# Designing a minibinder for a PLAT domain-containing protein

The target is a PLAT domain-containing protein from Bacteroidota.

Target sequence: MFESFGNKVKIKSTFETEKLGLAGKIGDVFGQTTPSISEVEVIGKTNKDFAINVYFDDLKNSYWFDQELIETIDNGVSSVITLDGVDKKWTKDSNGNWIEENINPNIKKKWWKF

Starting binder sequence: MKDQYGAFFPYRLPDGSRRLSMYALKAPPTATREEVEAKARKAFEELLRSEGLEGATIDDFYVKRLN

Predicted starting complex, target first:
Amino acid sequence: MFESFGNKVKIKSTFETEKLGLAGKIGDVFGQTTPSISEVEVIGKTNKDFAINVYFDDLKNSYWFDQELIETIDNGVSSVITLDGVDKKWTKDSNGNWIEENINPNIKKKWWKF
Amino acid sequence: MKDQYGAFFPYRLPDGSRRLSMYALKAPPTATREEVEAKARKAFEELLRSEGLEGATIDDFYVKRLN
């Protein structure tokens, strides 16, 4: 099952995550991918063609993890997401739904709409 | 050499719940917007199917080159 966008997660302790200095860190889920298509480098033993992006604010960086290396600690209720130049915002409610509202976009148009 | 893209997918499950996902992909520097869109959509639909979510509906989605 997808780890939900916006969840806060903790990195499990393994030999690899300890060596990289990432074990026990808390981050935010920022995305998912299929490494065979995206060609991202994945931390962990990928028995499944699936990886989770976790962003660490203290490092200002993100990494791709095997989902077995992450542990959900909360679902990020009330998180707000906007995209540059997009006339929408999304807010996560207490049920884990992302509620969409129309807004006036900023003038930066860096995302292509489809 | 390939460019890196992020694709932002608002989607709905059959039970009406609303989700978001950011999907990462690469495409050749010569790829058109339409080619990147098609690759991103196909890849995310396949991911949804592999996770048992083939009944989900993808709404408007957004793509950005990251590099």

Every structure and every effect on binding described here is a computer prediction rather than a measurement.

## 1. V36->A and E51->D

What verdict would you give V36->A with E51->D in the starting binder? Unfavourable; predicted binding goes down, so the start remains the current lead.

Both positions lie in the binder's helix. Alanine loses valine's contact with target W112. The shorter aspartate keeps target F2 and picks up M1, but gives up the salt bridge to target K48. Either loss could matter.

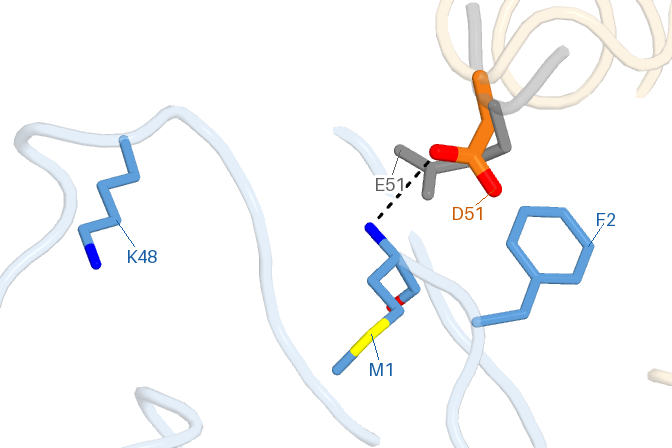
E51->D beside target M1, F2 and K48, with the old side chain gray, the new one orange and target residues blue. Only one of the repeated predictions is pictured each time, with dashes for its possible hydrogen bonds; the text follows the consensus of the predictions, so the two can differ.

## 2. F8->M and Y62->A

What is the net effect of F8->M with Y62->A? A net loss in predicted binding.

In the current lead, these rings on the first and third strands both rest against target L83, W90 and W111. Methionine meets only target F5 and L83, and alanine only V86. Poorer coverage of this hydrophobic patch is a likely cause.

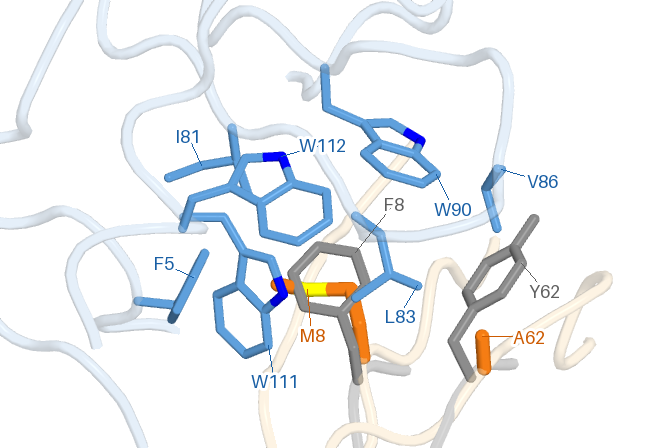
F8->M and Y62->A with target F5, L83, V86, W90 and W111.

## 3. S17->A and Y62->E

Does S17->A with Y62->E affect how the binder holds the target? It seems to: modelled binding weakens.

Binder position 17, on the second strand, only grazes target N97 either way. Glutamate at 62 keeps target L83 and V86 but loses W90, W111 and K113. A charged group probably suits this oily surface less well than a ring.

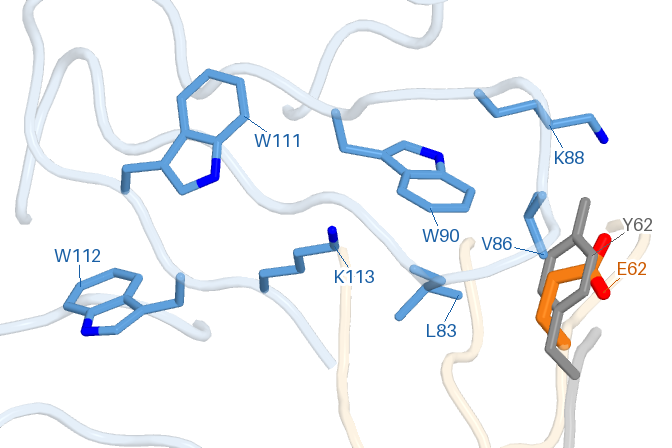
Y62->E among target L83, V86, W90, W111 and K113.

## 4. R19->M and K64->E

Which direction does binding move with R19->M and K64->E? Sharply downward, in the prediction.

Binder position 19, on the second strand, has only glancing contacts before and after. On the third strand, lysine 64 lies against target K110 and W111; glutamate instead meets W112 and sits near target D84. Repulsion between the two acids may contribute, though the changes are not tested separately.

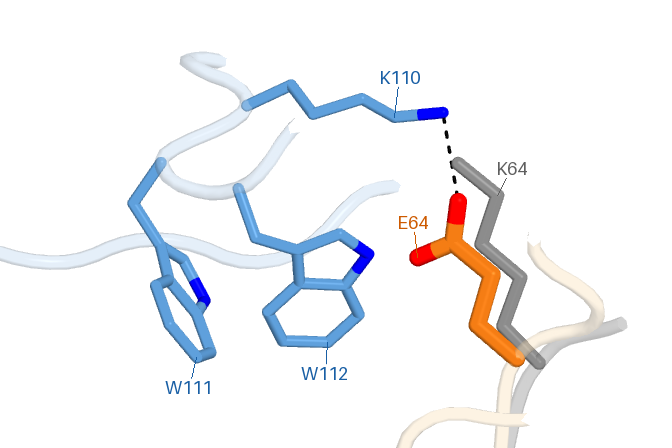
K64->E near target K110, W111 and W112.

## 5. E46->R and F61->V

Does E46->R with F61->V disrupt association with the target? No, predicted association is about the same, and the current lead stays.

Arginine in the binder's helix just brushes target I37, where glutamate has no lasting contact. Valine at loop position 61 loses both packing and a backbone hydrogen bond with target F114. That hold on the target's tail appears dispensable.

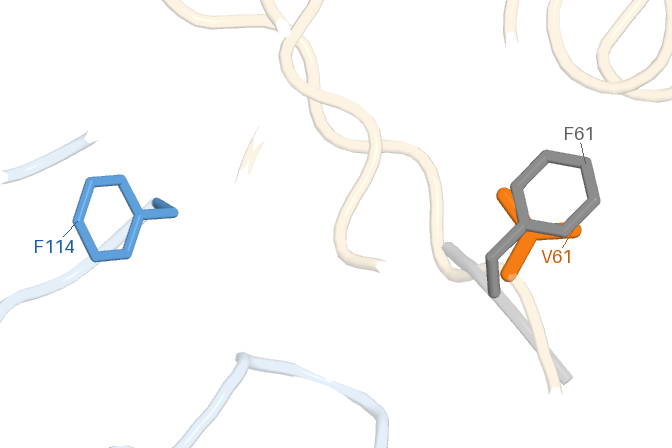
F61->V beside target F114.

## 6. R33->M and Y62->D

Do you think R33->M with Y62->D pushes affinity up or down? Computed affinity goes far down.

At binder helix position 33, methionine loses arginine's contact with target W112. Aspartate at 62 retains only target V86 from tyrosine's broad footprint. As with glutamate, an acid seems a poor replacement for a ring lying on target L83 and W90.

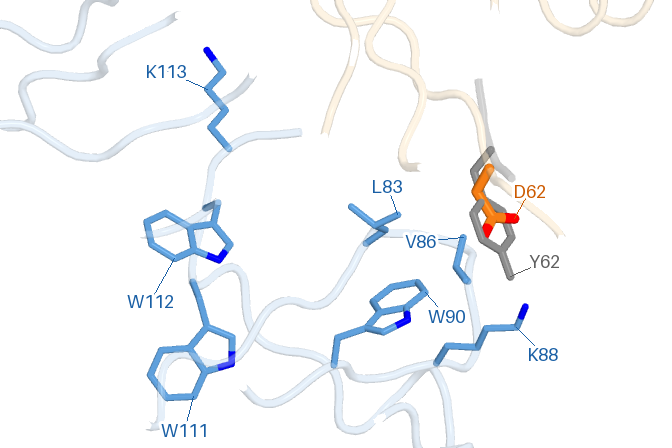
Y62->D among target L83, V86, K88 and W90.

## 7. L20->F and V63->I

How would you judge L20->F with V63->I? Unfavourable; predicted binding falls.

On the binder's second strand, phenylalanine keeps leucine's contacts with target F5, W90 and W98 and adds I81. On the third, isoleucine loses valine's backbone hydrogen bond to target W112 and its packing against W112 and F114. The contacts make V63->I the likelier cause.

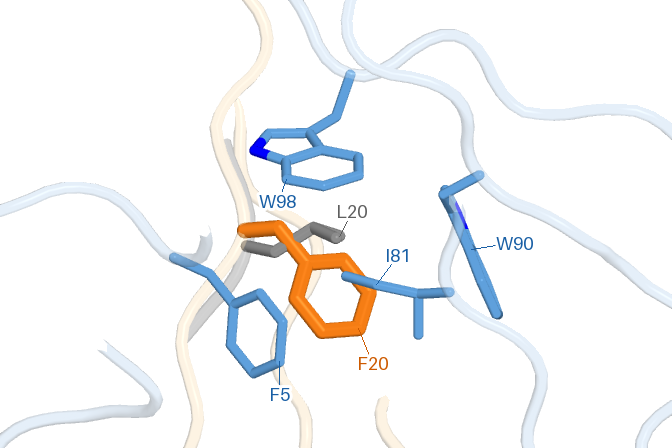
L20->F among target F5, I81, W90 and W98.

## 8. V36->N and V63->A

What is the net effect of giving the current lead V36->N and V63->A? A net loss in modelled binding.

Both binder valines touch target W112, and neither replacement keeps a stable target contact. Valine also favours strand structure more than alanine does and is more hydrophobic than asparagine, so the binder's own fold may suffer.

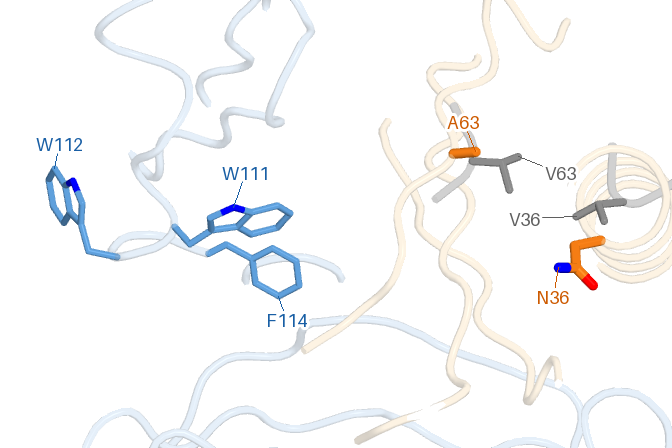
V63->A and V36->N near target W111, W112 and F114.

## 9. Y62->M and K64->R

Does Y62->M with K64->R affect binding? It doesn't appear to in the prediction, so neither change is kept.

Methionine at binder position 62 holds target L83 and W90, whereas alanine, glutamate and aspartate all lose W90. A sizeable hydrophobic side chain may therefore be enough. Arginine at 64 trades target K110 and W111 for a hydrogen bond to the backbone of target D84.

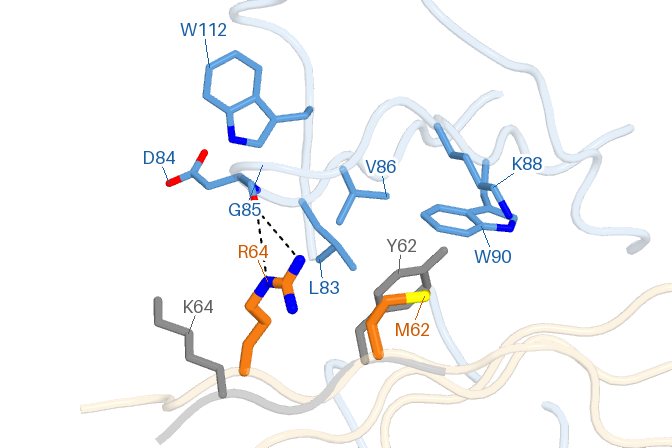
Y62->M and K64->R with target L83, D84, V86 and W90.

## 10. R33->E and K64->A

Which way does binding move with R33->E and K64->A? Nowhere; predicted binding stays roughly flat, and the current lead is unchanged.

Binder E33 still lies against target W112 and adds a hydrogen bond to it. Binder A64 keeps target K110 and W111. Position 64 seems not to need a positive charge, although its partner change could mask a cost.

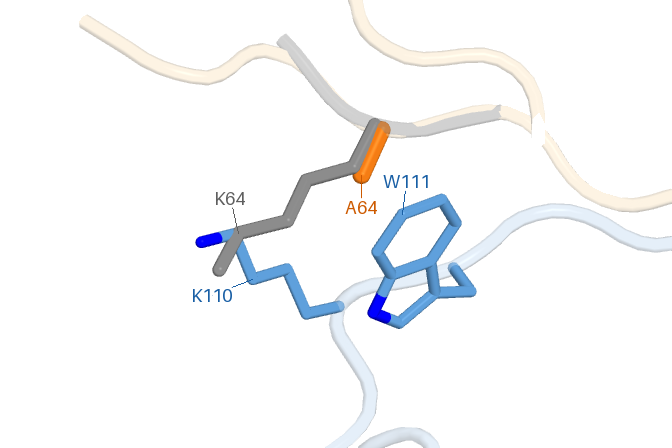
K64->A beside target K110 and W111.

## 11. F8->E and R33->P

Does F8->E with R33->P disrupt association? Yes, it is predicted to.

Glutamate at binder position 8 keeps target L83 but loses I81, W90 and W111, again putting charge on a hydrophobic surface. Proline at 33 preserves the contact with target W112, though it could strain the binder's helix. Either change may be responsible.

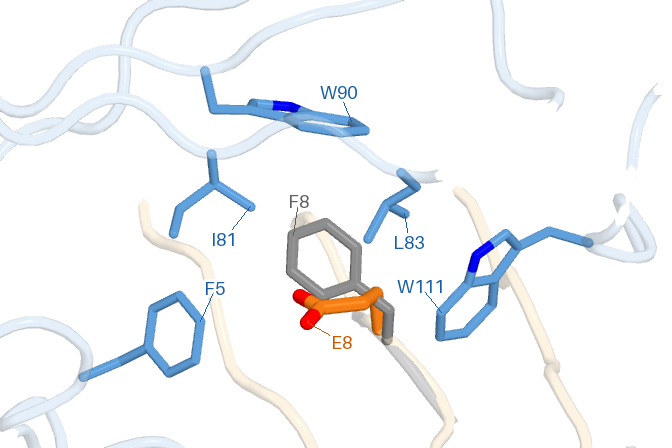
F8->E among target I81, L83, W90 and W111.

## 12. R18->P and E51->H

Would you expect R18->P with E51->H to push affinity up or down? Predicted affinity goes up, and this design becomes the current lead.

On the binder's second strand, proline keeps the backbone hydrogen bond with target W98, loses the one to N97, and nestles against both residues. Histidine at 51 gives up the salt bridge to target K48 but touches F50 as well as F2. Both rings plausibly improve the fit against aromatic neighbours. Elsewhere, binder A24 gains a backbone hydrogen bond with target Q32, while binder F8 leaves target I81 and W90.

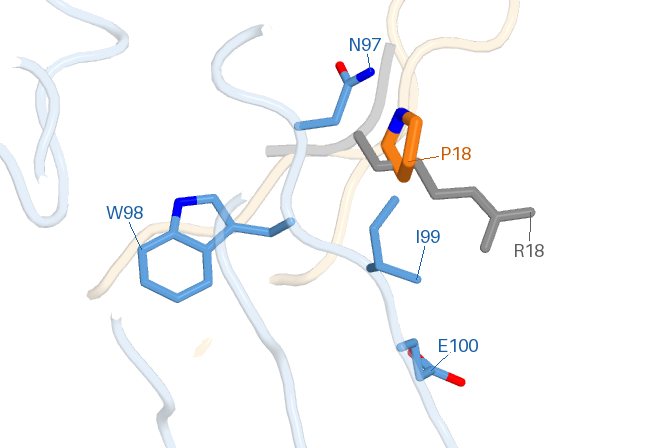
R18->P alongside target N97, W98, I99 and E100.

## 13. L20->W and Y23->E

What is your verdict on L20->W with Y23->E? Strongly unfavourable; modelled binding falls far below that of the current lead.

Tryptophan keeps leucine's contacts and adds target L83, but may be too bulky for the site. Further along the binder's second strand, glutamate loses tyrosine's hydrogen bond to target T34, and binder A24 loses its backbone bond with target Q32. Disturbed strand pairing could outweigh the added packing.

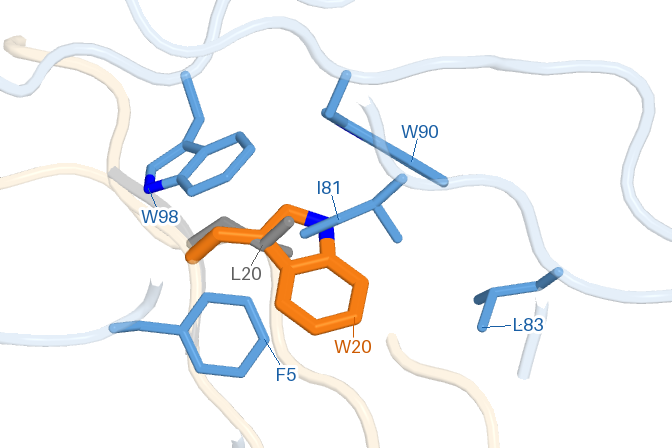
L20->W among target F5, I81, L83, W90 and W98.

## 14. R19->Y and L25->Q

What is the net result of R19->Y with L25->Q? A loss in computed binding.

In the current lead, binder R19 forms a salt bridge with target E3 and a hydrogen bond to N97. Tyrosine merely leans on E3. Binder position 25, on the same strand, only skims target S38 as either leucine or glutamine. This pair alone cannot show which change is costly.

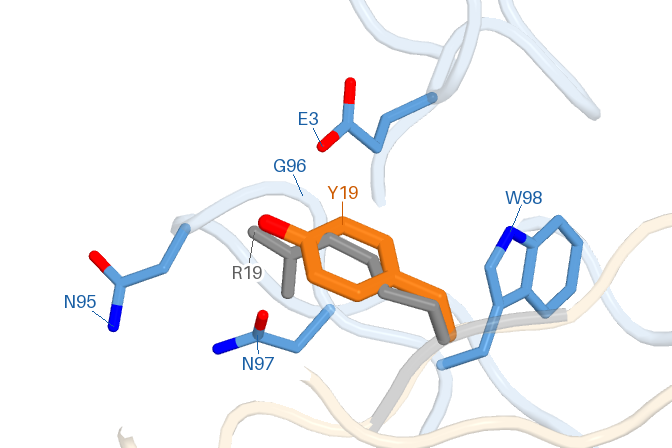
R19->Y near target E3, G96, N97 and W98.

## 15. S17->T and R19->Y

Does S17->T with R19->Y alter binding? Apparently not; the prediction is about level, and the current lead stays.

Binder Y19 loses the same polar contacts as before, while threonine at 17, like serine, hardly reaches target N97. Since tyrosine is tolerated here, L25->Q probably causes the previous drop, although its target contacts do not explain why.

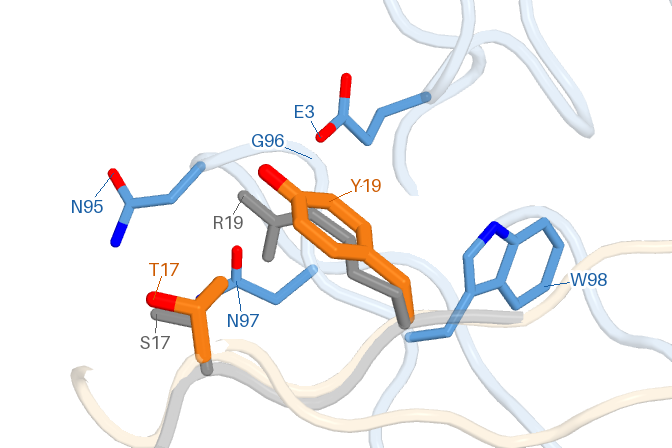
R19->Y and S17->T near target E3, N95 and N97.

## 16. R19->K and L20->F

In which direction do R19->K and L20->F move binding? Upward, as modelled, and both changes join the current lead.

Lysine keeps arginine's links to target E3 and N97 and adds a hydrogen bond to the backbone of target G96. Phenylalanine meets the same target residues as leucine, F5, I81, W90 and W98, and may fill this aromatic pocket better. Neither change is isolated, but the result adds to the suspicion about V63->I in design 7.

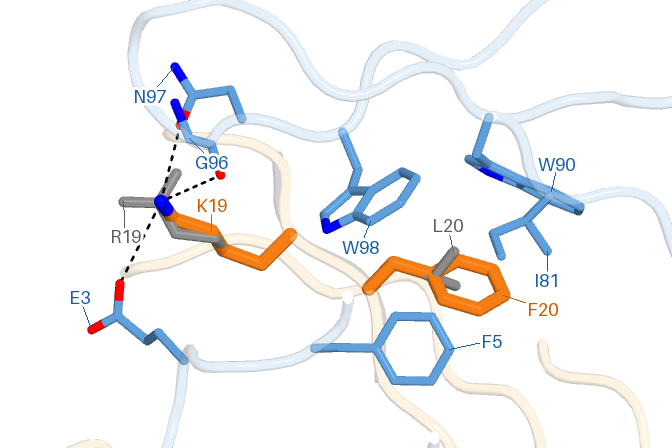
L20->F and R19->K with target E3, F5, W90, G96 and W98.

## 17. F8->Y and S21->T

Does F8->Y with S21->T disrupt association? No, predicted association is promoted, and this design becomes the current lead.

Threonine on the binder's second strand keeps serine's contact with target F5 and hydrogen bond to Q32, and now also packs against Q32, plausibly through its extra methyl group. Tyrosine at 8 touches target L83 just as phenylalanine does, and binder K64 now reaches that leucine too. The gain could come from either change.

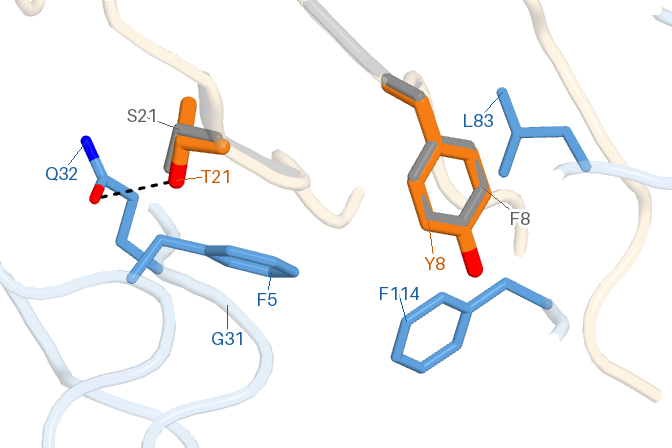
S21->T and F8->Y with target F5, Q32 and L83.

## 18. K26->R and E37->K

In your opinion, does K26->R with E37->K push affinity up or down? Neither, it seems; predicted affinity holds, and the changes are not kept.

On the binder's second strand, arginine stays against target S38 and E39 but lacks lysine's salt bridge to E39, suggesting that the bridge is not essential. Binder helix position 37 makes no consistent target contact with either charge.

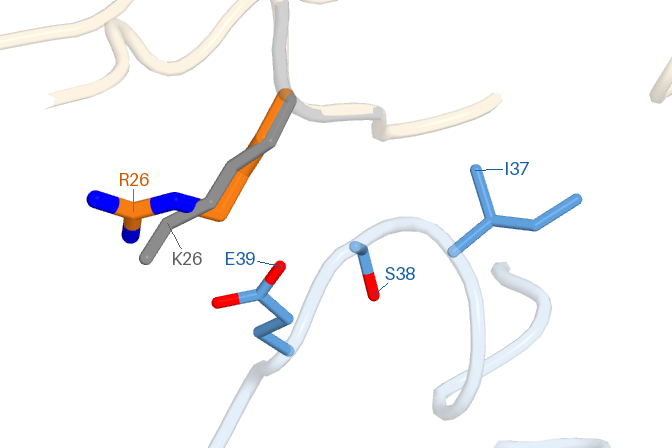
K26->R beside target I37, S38 and E39.

## 19. K19->A and Y23->H

What verdict would you give K19->A with Y23->H? Very unfavourable; predicted binding drops steeply, and the current lead stands.

Alanine removes lysine's salt bridge to target E3 and its hydrogen bonds to G96 and N97. Histidine still rests on target T33 and T34 but loses tyrosine's hydrogen bond to T34. Both may contribute, though design 15 tolerates losing polar contacts at binder position 19, and both designs replacing binder Y23 fare badly.

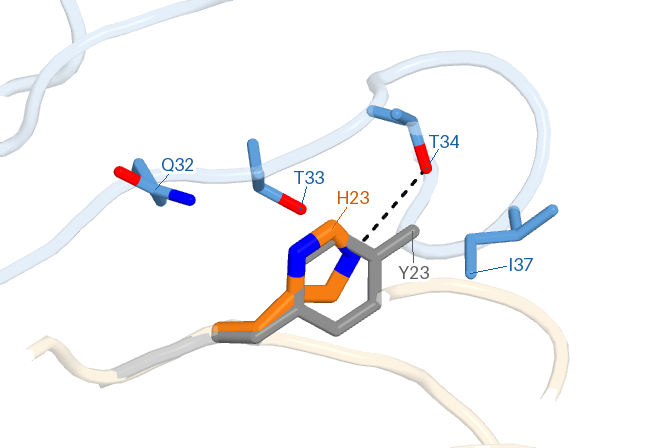
Y23->H near target Q32, T33, T34 and I37.

## The resulting binder

Design 17 is the best overall, with far better predicted binding than the start. It carries F8->Y, R18->P, R19->K, L20->F, S21->T and E51->H.

Final sequence: MKDQYGAYFPYRLPDGSPKFTMYALKAPPTATREEVEAKARKAFEELLRSHGLEGATIDDFYVKRLN

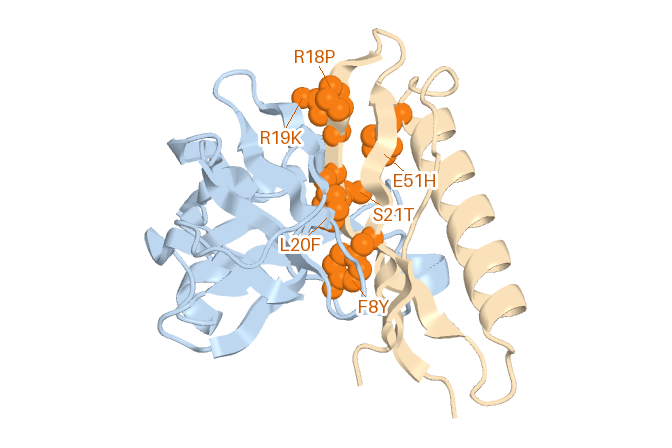
The whole final complex, with the target pale blue, the binder pale orange and side chains that differ from the start as orange spheres.

## What this target wants from a binder

The predictions favour an interface built on the binder's second strand, where P18 makes a backbone hydrogen bond with target W98, and binder M22 and A24 do so with target Q32. Because changes come in pairs, individual preferences are inferences. Along this strand, they point to proline at 18, lysine at 19 facing target E3, phenylalanine at 20 in the aromatic pocket, threonine at 21 against target Q32, and tyrosine at 23 bonding to target T34.

Two hydrophobic patches support the strand. Around target L83 and W90, the predictions favour an aromatic ring at binder position 8 and tyrosine or methionine at 62. Around target F2 and F50, they favour a helix face made of binder F44, L47, L48 and H51. Contacts with the target's tail, K110 to F114, are absent from the final design and appear optional.

The predictions argue against acids at binder positions 8, 23, 62 and 64, a small residue at 62, and histidine at 23. Tryptophan at 20 and alanine or methionine at 19 are also suspect. Binder L25, V36 and V63 are best left alone: they make little or no contact in the final interface, yet every design replacing one has weaker predicted binding.